The target is an IraD/Gp25-like domain-containing protein from Bacillota, possibly a single domain of it: MELKLRDGDYVPDGQGGVERVEGARELLERVLWKLTVRRGSFPLLPELGSRLYLLPRAKPGERSALAAQYAAEALADEAGLVLNTVTFTESGGTSTLRLELEWRGESFTVETVL

The starting binder is a nanobody of 126 residues: QVQLVESGGGLVQAGGSLRLSCAASGRTFSILHVGWFRQAPGKEREIVGAIKWNNGLTYYADSVRGRVTISRDYAQNTVYLQMNSLKPEDTAVYYCAAAVYDDDDDDDDDDLPTYWGQGTQVTVSS

The two are predicted to dock like this:
């Protein structure tokens, strides 16, 4: 009954933290969905998703700030979620987004390739 | 363009299960995600859930969480909606919809067309 993540991943705290917090896996899957689906592309829910797909159009020096802005926008409707850190890294044509989150008193890390 | 055909609807008793299928044809390589939606009589169409085409990541509406599972069959270009513990309020026409990458457009990907199936009726007897 365990769900497997596929276009991104959460980063465990090393001791099974996702399994210890009720609803955490479902939250993290929803976070990954919201980060990776283009905002506006989902029928009937135009605010679901993120604008992260626009980062390649931005000037390179602006991308980290915009990544943080777009991640916060995508997750603004998640009650009780605190977005502590957004790290955007580009290397060799690959872009990676890393988020450090708090929810229900526990810390989680989410990573995805953009 | 993409064409979608739903199947598997029917009449079921409360507490029962059904599996719906959404078969995609045409330019299926362009599909970004497929969503399941439903519309009960006199109500607005609402999301049930969705699946990303390339990696299988799923999203579920709160109203059905825990009772449905969305999956895909890569070789058959088909998305499934498994519904369990059905209730009379699940009675609706169920639709699938695909968001696709628009070919031959410029690099400005702001306008992603959506293709809808014709729907399949699910009726849950009380």
């Amino acid at each position: 009954m365990e769900l497997k993540l596929r276009d991104g991943d959460y980063v465990p705290d090393g001791q099974g933290g996702v399994e210890r917090v009720e609803g955490a896996r479902e939250l993290l899957e929803r976070v990954l969905w919201k980060l990776t689906v283009r905002r506006g592309s989902f029928p009937l829910l135009p605010e679901l998703g993120s604008r992260l797909y626009l980062l390649p159009r931005a000037k390179p020096g602006e991308r980290s700030a915009l990544a943080a802005q777009y991640a916060a926008e995508a997750l603004a409707d998640e009650a009780g979620l605190v977005l502590n850190t957004v790290t955007f890294t580009e290397s060799g044509g690959t872009s990676t987004l890393r988020l450090e989150l708090e929810w229900r008193g526990e810390s989680f890390t989410v990573e995805t390739v953009l | 363009q993409v064409q979608l055909v739903e199947s598997g609807g029917g009449l079921v008793q409360a507490g029962g299960s059904l599996r719906l299928s959404c078969a995609a044809s045409g330019r299926t390589f362009s599909i970004l995600h497929v969503g399941w939606f439903r519309q009960a009589p006199g109500k607005e169409r609402e999301i049930v859930g969705a699946i990303k085409w390339n990696n299988g990541l799923t999203y579920y509406a709160d109203s059905v969480r825990g009772r449905v599972t969305i999956s895909r069959d890569y070789a058959q270009n088909t998305v499934y909606l498994q519904m369990n513990s059905l209730k009379p309020e699940d009675t609706a026409v169920y639709y699938c919809a695909a968001a696709v990458y628009d070919d031959d457009d410029d690099d400005d990907d702001d306008d992603l067309p959506t293709y809808w199936g014709q729907g399949t009726q699910v009726t849950v007897s009380s």

The site combines a helical stretch of the target, including Glu29, Arg30, Leu32 and Trp33, with a loop carrying Arg38, Ser41, Phe42, Pro43, Leu44 and Leu45. The nanobody's CDR2 lies along the helix, its framework covers the hydrophobic loop residues, and its acidic CDR3 reaches target Arg57. Numbering runs sequentially along each chain and follows no antibody scheme. All structures and binding effects described here are computed, not measured.

Step 1 applies T58S+Y59R+L112I+T114R to the starting design. Binder Tyr59 rests on target Arg30, Trp33 and Leu48, while Thr58 grazes the helix, Leu112 meets Arg38 and Thr114 meets Pro43. The mutations are predicted to weaken binding greatly, and no reliable pose emerges. An arginine near target Arg30 may be repelled, but the four changes cannot be separated.

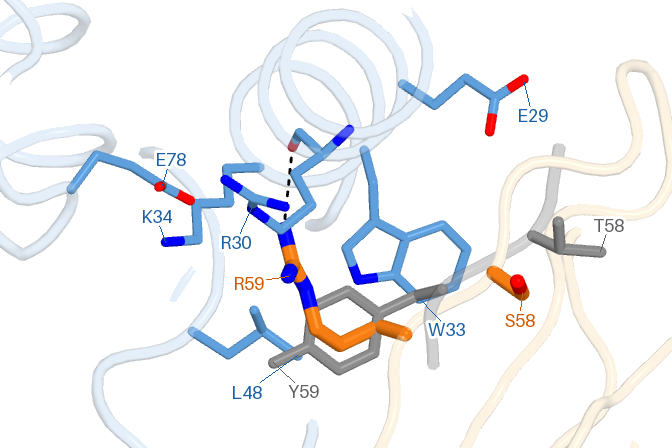
Y59R and T58S near target Arg30, Trp33 and Leu48, with old side chains gray, new ones orange and target residues blue. Throughout, dashed lines are the polar contacts of just the one model drawn; the discussion ignores those that don't recur across predictions.

Step 2 makes L57F, where the binder's leucine sits against target Glu29, Leu32 and Trp33. The variant is a poorer predicted binder. It has no dependable pose, so the cause is uncertain, though a rigid ring may fit the helix less well.

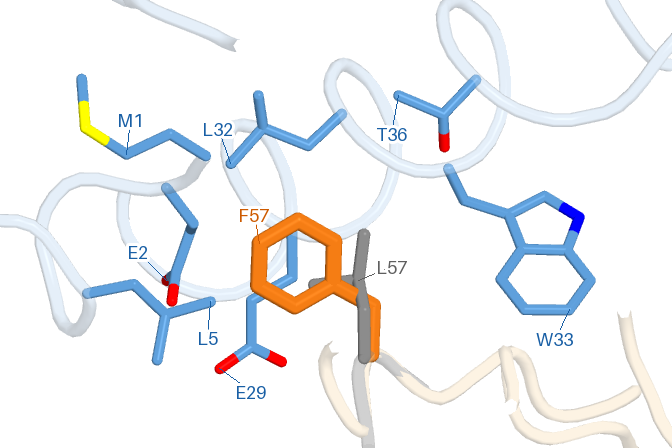
L57F beside target Glu29, Leu32 and Trp33.

Step 3 introduces A99V+D107R in CDR3, where Ala99 only brushes target Ser41 and Asp107 only brushes target Arg57. The pair is predicted to strengthen binding and becomes the running best. Val99 now packs against target Pro43, while Arg107 has no lasting contact. Added hydrophobic contact is the likelier explanation, although neither mutation is tested alone.

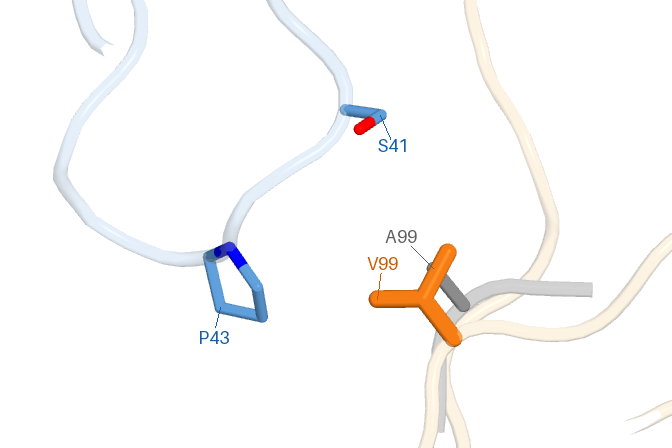
A99V with target Ser41 and Pro43.

Step 4 tries A50L+T114F. Binder Ala50 lies against target Trp33 and Phe42, and Thr114 against Pro43. The modelled interaction gets weaker. Leu50 keeps both aromatic partners and Phe114 adds Phe42, but binder Phe37 and Val99 lose Pro43, and Ile47 loses Phe42. The extra bulk seems to rearrange existing packing.

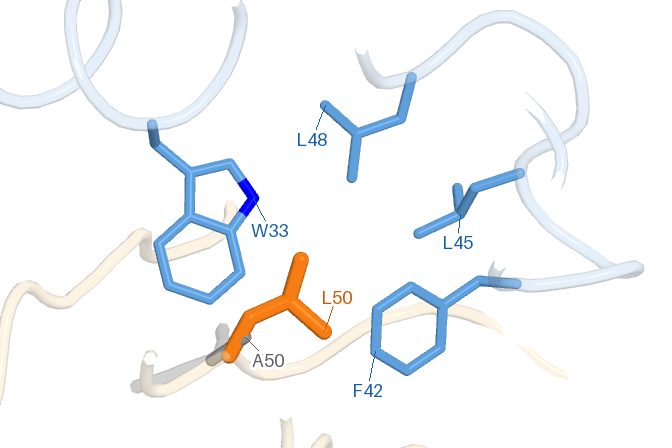
A50L among target Trp33, Phe42, Leu45 and Leu48.

In step 5, K52R+N54W alters a binder lysine that leans on target Trp33 and an asparagine with no steady partner. The design comes out behind in the prediction. Arg52 keeps Trp33 and adds a salt bridge to target Asp7 and a hydrogen bond to the Thr36 backbone, while Trp54 finds no partner. These contacts do not explain the loss.

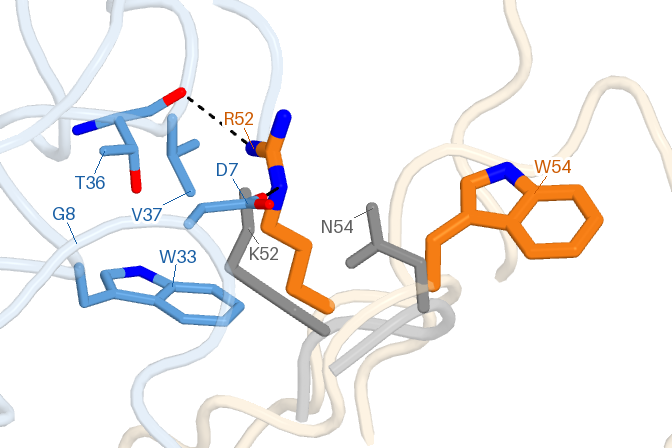
K52R and N54W near target Asp7, Trp33 and Thr36.

Step 6 makes H33N in CDR1, where the histidine touches target Trp33, Val37 and Phe42. This is expected to enhance affinity, and it joins the running best. Asn33 retains both aromatic neighbours and gives up Val37. Since it gains no contact, the smaller side chain may simply fit more comfortably.

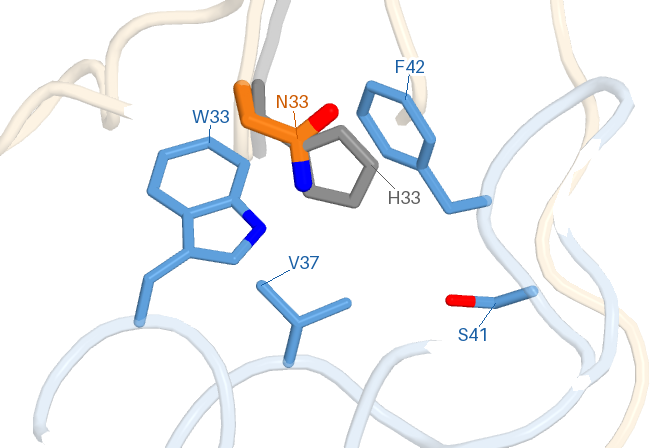
H33N beside target Trp33, Val37 and Phe42.

Step 7 combines N33V+Y59W+D109W+T114W. Binder Asn33 and Tyr59 both touch target Trp33, Asp109 has a backbone hydrogen bond with Arg38, and Thr114 rests on Pro43. The result is a much poorer predicted binder. All three tryptophans find surfaces to lie on, but Val99 loses Pro43 and Asp110 loses its salt bridge to target Arg57. The large rings plausibly displace CDR3.

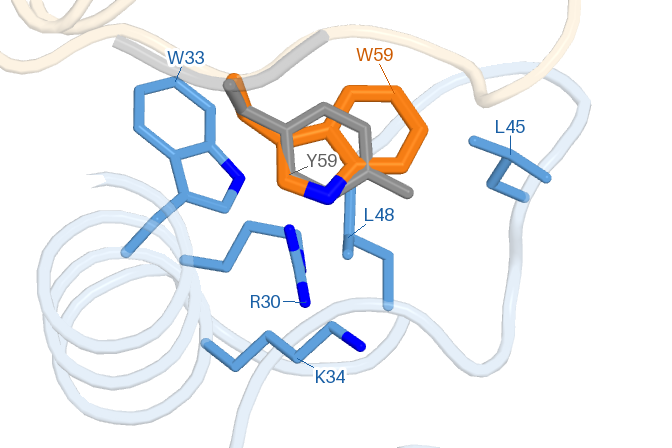
Y59W near target Trp33, Leu45 and Leu48.

Step 8, N33K+D110E, changes the binder residue beside target Trp33 and Phe42 and the one paired with Arg57. Predicted affinity falls sharply, and the model settles on no trustworthy pose. A long, charged lysine may suit the aromatic surroundings badly, though the longer acid could also contribute.

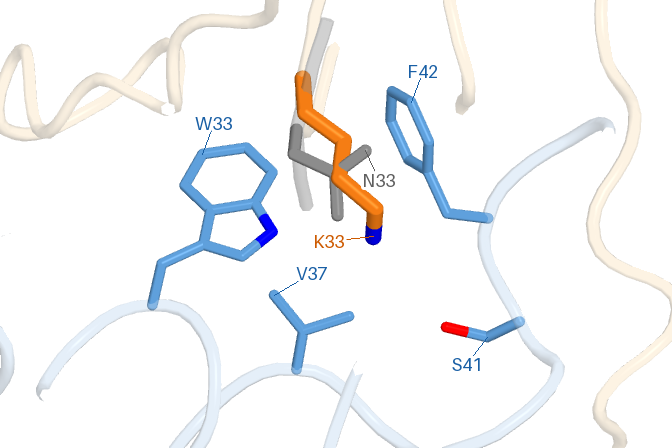
N33K with target Trp33, Val37 and Phe42.

Step 9 makes I51V+K52G+Y59F+D109P. Binder Ile51 skims target Trp33, Lys52 lies on it and hydrogen-bonds to Thr36, Tyr59 spans Arg30, Trp33 and Leu48, and Asp109 bonds to Arg38. The modelled interaction gets far weaker. Gly52 hardly reaches Trp33, Phe59 loses Leu48, Pro109 shifts to target Tyr53, and the Asp110 salt bridge disappears. Several losses probably add up.

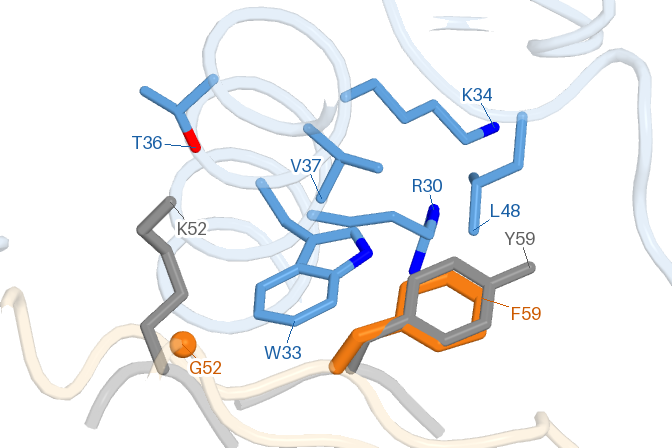
Y59F and K52G near target Arg30, Trp33, Thr36 and Leu48.

Step 10 tests N55G, at a binder residue in light contact with target Arg6, Asp7 and Gly8. It is predicted to weaken binding. Gly55 makes no steady contact, so the lost touch or greater loop flexibility may matter in this background.

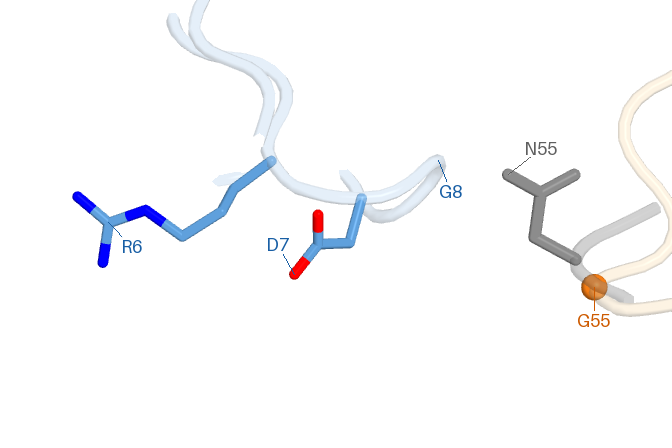
N55G beside target Arg6, Asp7 and Gly8.

Step 11 applies L57Q+D110N. Binder Leu57 here contacts target Leu5, Glu29, Leu32 and Trp33, and Asp110 pairs with target Arg57. The variant comes out far behind in the prediction. Gln57 only grazes the helix, and neutral Asn110 moves to target Arg39 and Gly40. Giving up both hydrophobic packing and a charge pair is the likely cost.

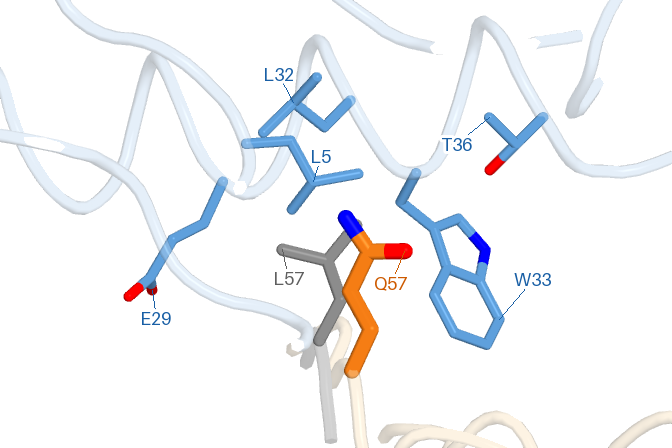
L57Q near target Leu5, Glu29, Leu32 and Trp33.

In step 12, A50Y+N55D changes the alanine against target Trp33 and Phe42 and the asparagine near Asp7. This is expected to reduce affinity greatly, and no credible pose is found. Tyrosine may be too large for its space, and the new acid may be repelled by Asp7.

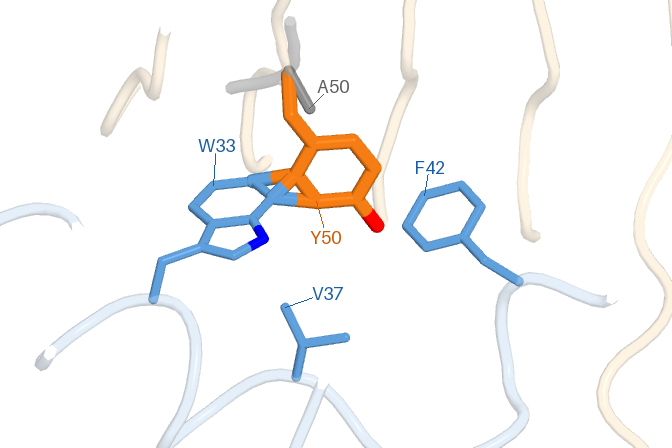
A50Y with target Trp33, Val37 and Phe42.

Step 13 makes P113T, at a CDR3 position with no steady target contact. Predicted binding is essentially unchanged, and the running best stays. Thr113 also has no partner, and neighbouring Leu112 loses target Arg38 and Ser41 at little apparent cost.

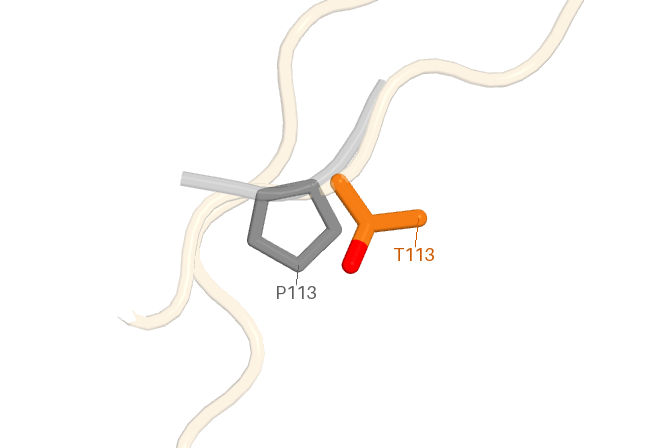
P113T, with no target residue close enough to be drawn.

Step 14 tests A50L alone, again next to target Trp33 and Phe42. The modelled interaction gets much weaker. As in step 4, binder Phe37 and Val99 lose Pro43 and Ile47 loses Phe42, this time with no change at position 114. Along with the tyrosine variant, this suggests that binder position 50 has little room to spare.

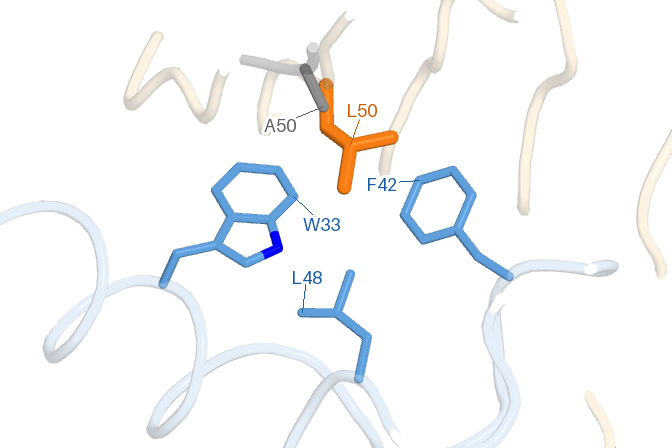
A50L beside target Trp33, Phe42 and Leu48.

Step 15 combines L32V+N55G+P113T+T114A. Binder Leu32 and Pro113 have no steady contacts, Asn55 brushes target residues 6 to 8, and Thr114 rests on Pro43. The design is a better predicted binder, and all four mutations enter the running best. The new residues touch the target lightly or not at all, but binder Lys52 gains a hydrogen bond to the Thr36 backbone. Alone, N55G came out behind and P113T level, so the gain presumably comes from L32V, T114A or the combination.

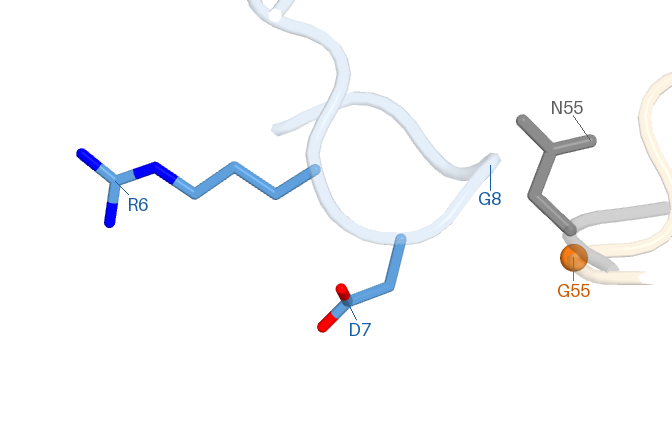
N55G near target Arg6, Asp7 and Gly8.

Step 16 makes N33Y, replacing the asparagine against target Trp33 and Phe42. The mutation is expected to reduce affinity. Tyr33 adds Val37 and a hydrogen bond to the Arg38 backbone, but binder Lys52 loses its bond to the Thr36 backbone. Like the original histidine, a ring here may crowd its neighbours.

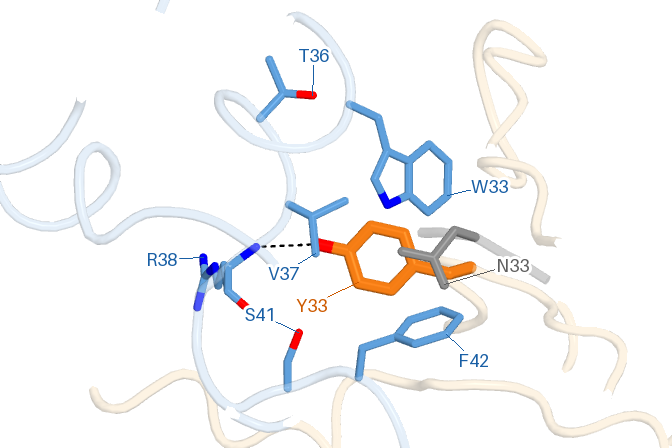
N33Y among target Trp33, Val37, Arg38 and Phe42.

Step 17 tries F29S+R107D, at two binder positions without steady contacts. The prediction is about level, so neither is kept. Both still lack partners, while Asp109 leaves target Arg38 and takes over the Arg57 salt bridge from Asp110. The neutral return to Asp107 supports, without proving, Val99 as the source of the gain in step 3.

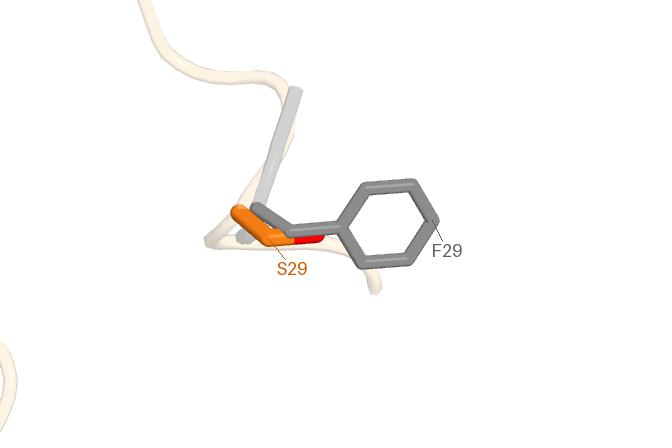
F29S, with no target residue near enough to appear.

Step 18 applies N33L+L57N+V99S+L112E. Binder Asn33 touches target Trp33 and Phe42, Leu57 the helix, Val99 Pro43, and Leu112 Arg38 and Ser41. The set is predicted to weaken binding greatly. Leu33 adds Val37, and Asn57 and Ser99 hydrogen-bond to the target backbone, but Glu112 has no partner and the Asp110 salt bridge is among several polar contacts lost. The new hydrogen bonds apparently cannot make up for these losses and the reduced hydrophobic packing.

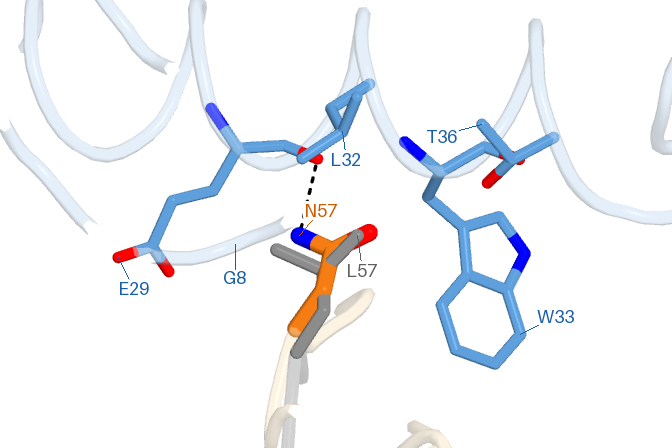
L57N beside target Glu29, Leu32 and Trp33.

Step 19 makes F29S+N54S, again where the binder has no steady contact. Predicted affinity holds about constant, and the running best stands. Neither serine engages the target, and the backbone hydrogen bond with Arg38 merely passes from Asp109 to Asp110.

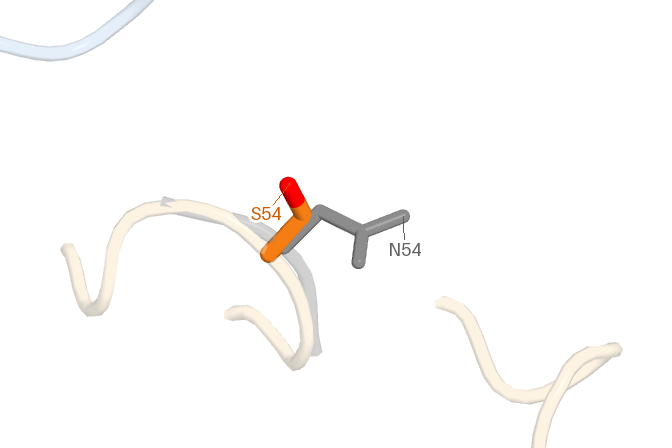
F29S's partner mutation N54S, with no target residue in range to be drawn.

The best design overall comes from step 15 and carries L32V+H33N+N55G+A99V+D107R+P113T+T114A. It is a far better predicted binder than the start, with a confidently modelled interface: QVQLVESGGGLVQAGGSLRLSCAASGRTFSIVNVGWFRQAPGKEREIVGAIKWNGGLTYYADSVRGRVTISRDYAQNTVYLQMNSLKPEDTAVYYCAAVVYDDDDDRDDDDLTAYWGQGTQVTVSS

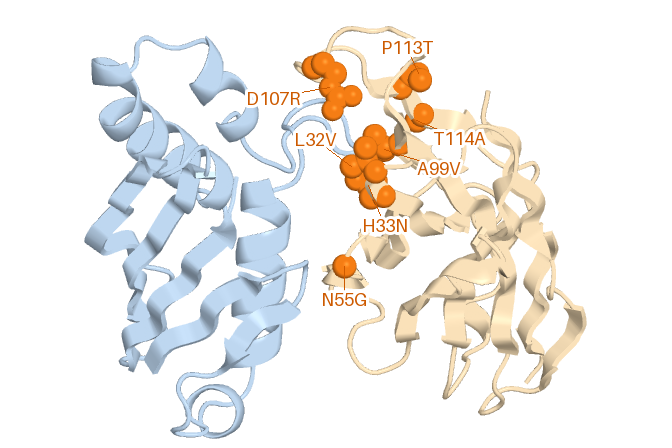
The whole final complex, with the target pale blue, the binder pale orange and side chains that differ from the start as orange spheres.

The predictions favor a close fit around target Trp33 and Phe42. Both are met by a small alanine at binder position 50 and a compact asparagine at 33, while Lys52, Leu57 and Tyr59 complete the cover of Trp33 and Lys52 also hydrogen-bonds to Thr36. The target loop from Phe42 to Leu45 is served by the framework's Phe37, Arg45, Ile47 and Trp116, with CDR3 Val99 on Pro43. Acidic residues at binder positions 108 to 110 suit target Arg38 and Arg57, although which aspartate makes the pairing can vary.

The predictions disfavor larger residues at binder position 50 and rings at 33 or 57. Polar replacements for Leu57 and bulky residues at 114 also fare poorly, though only in combinations. Extra contacts are no guarantee of stronger predicted binding, particularly when they displace packing already in place.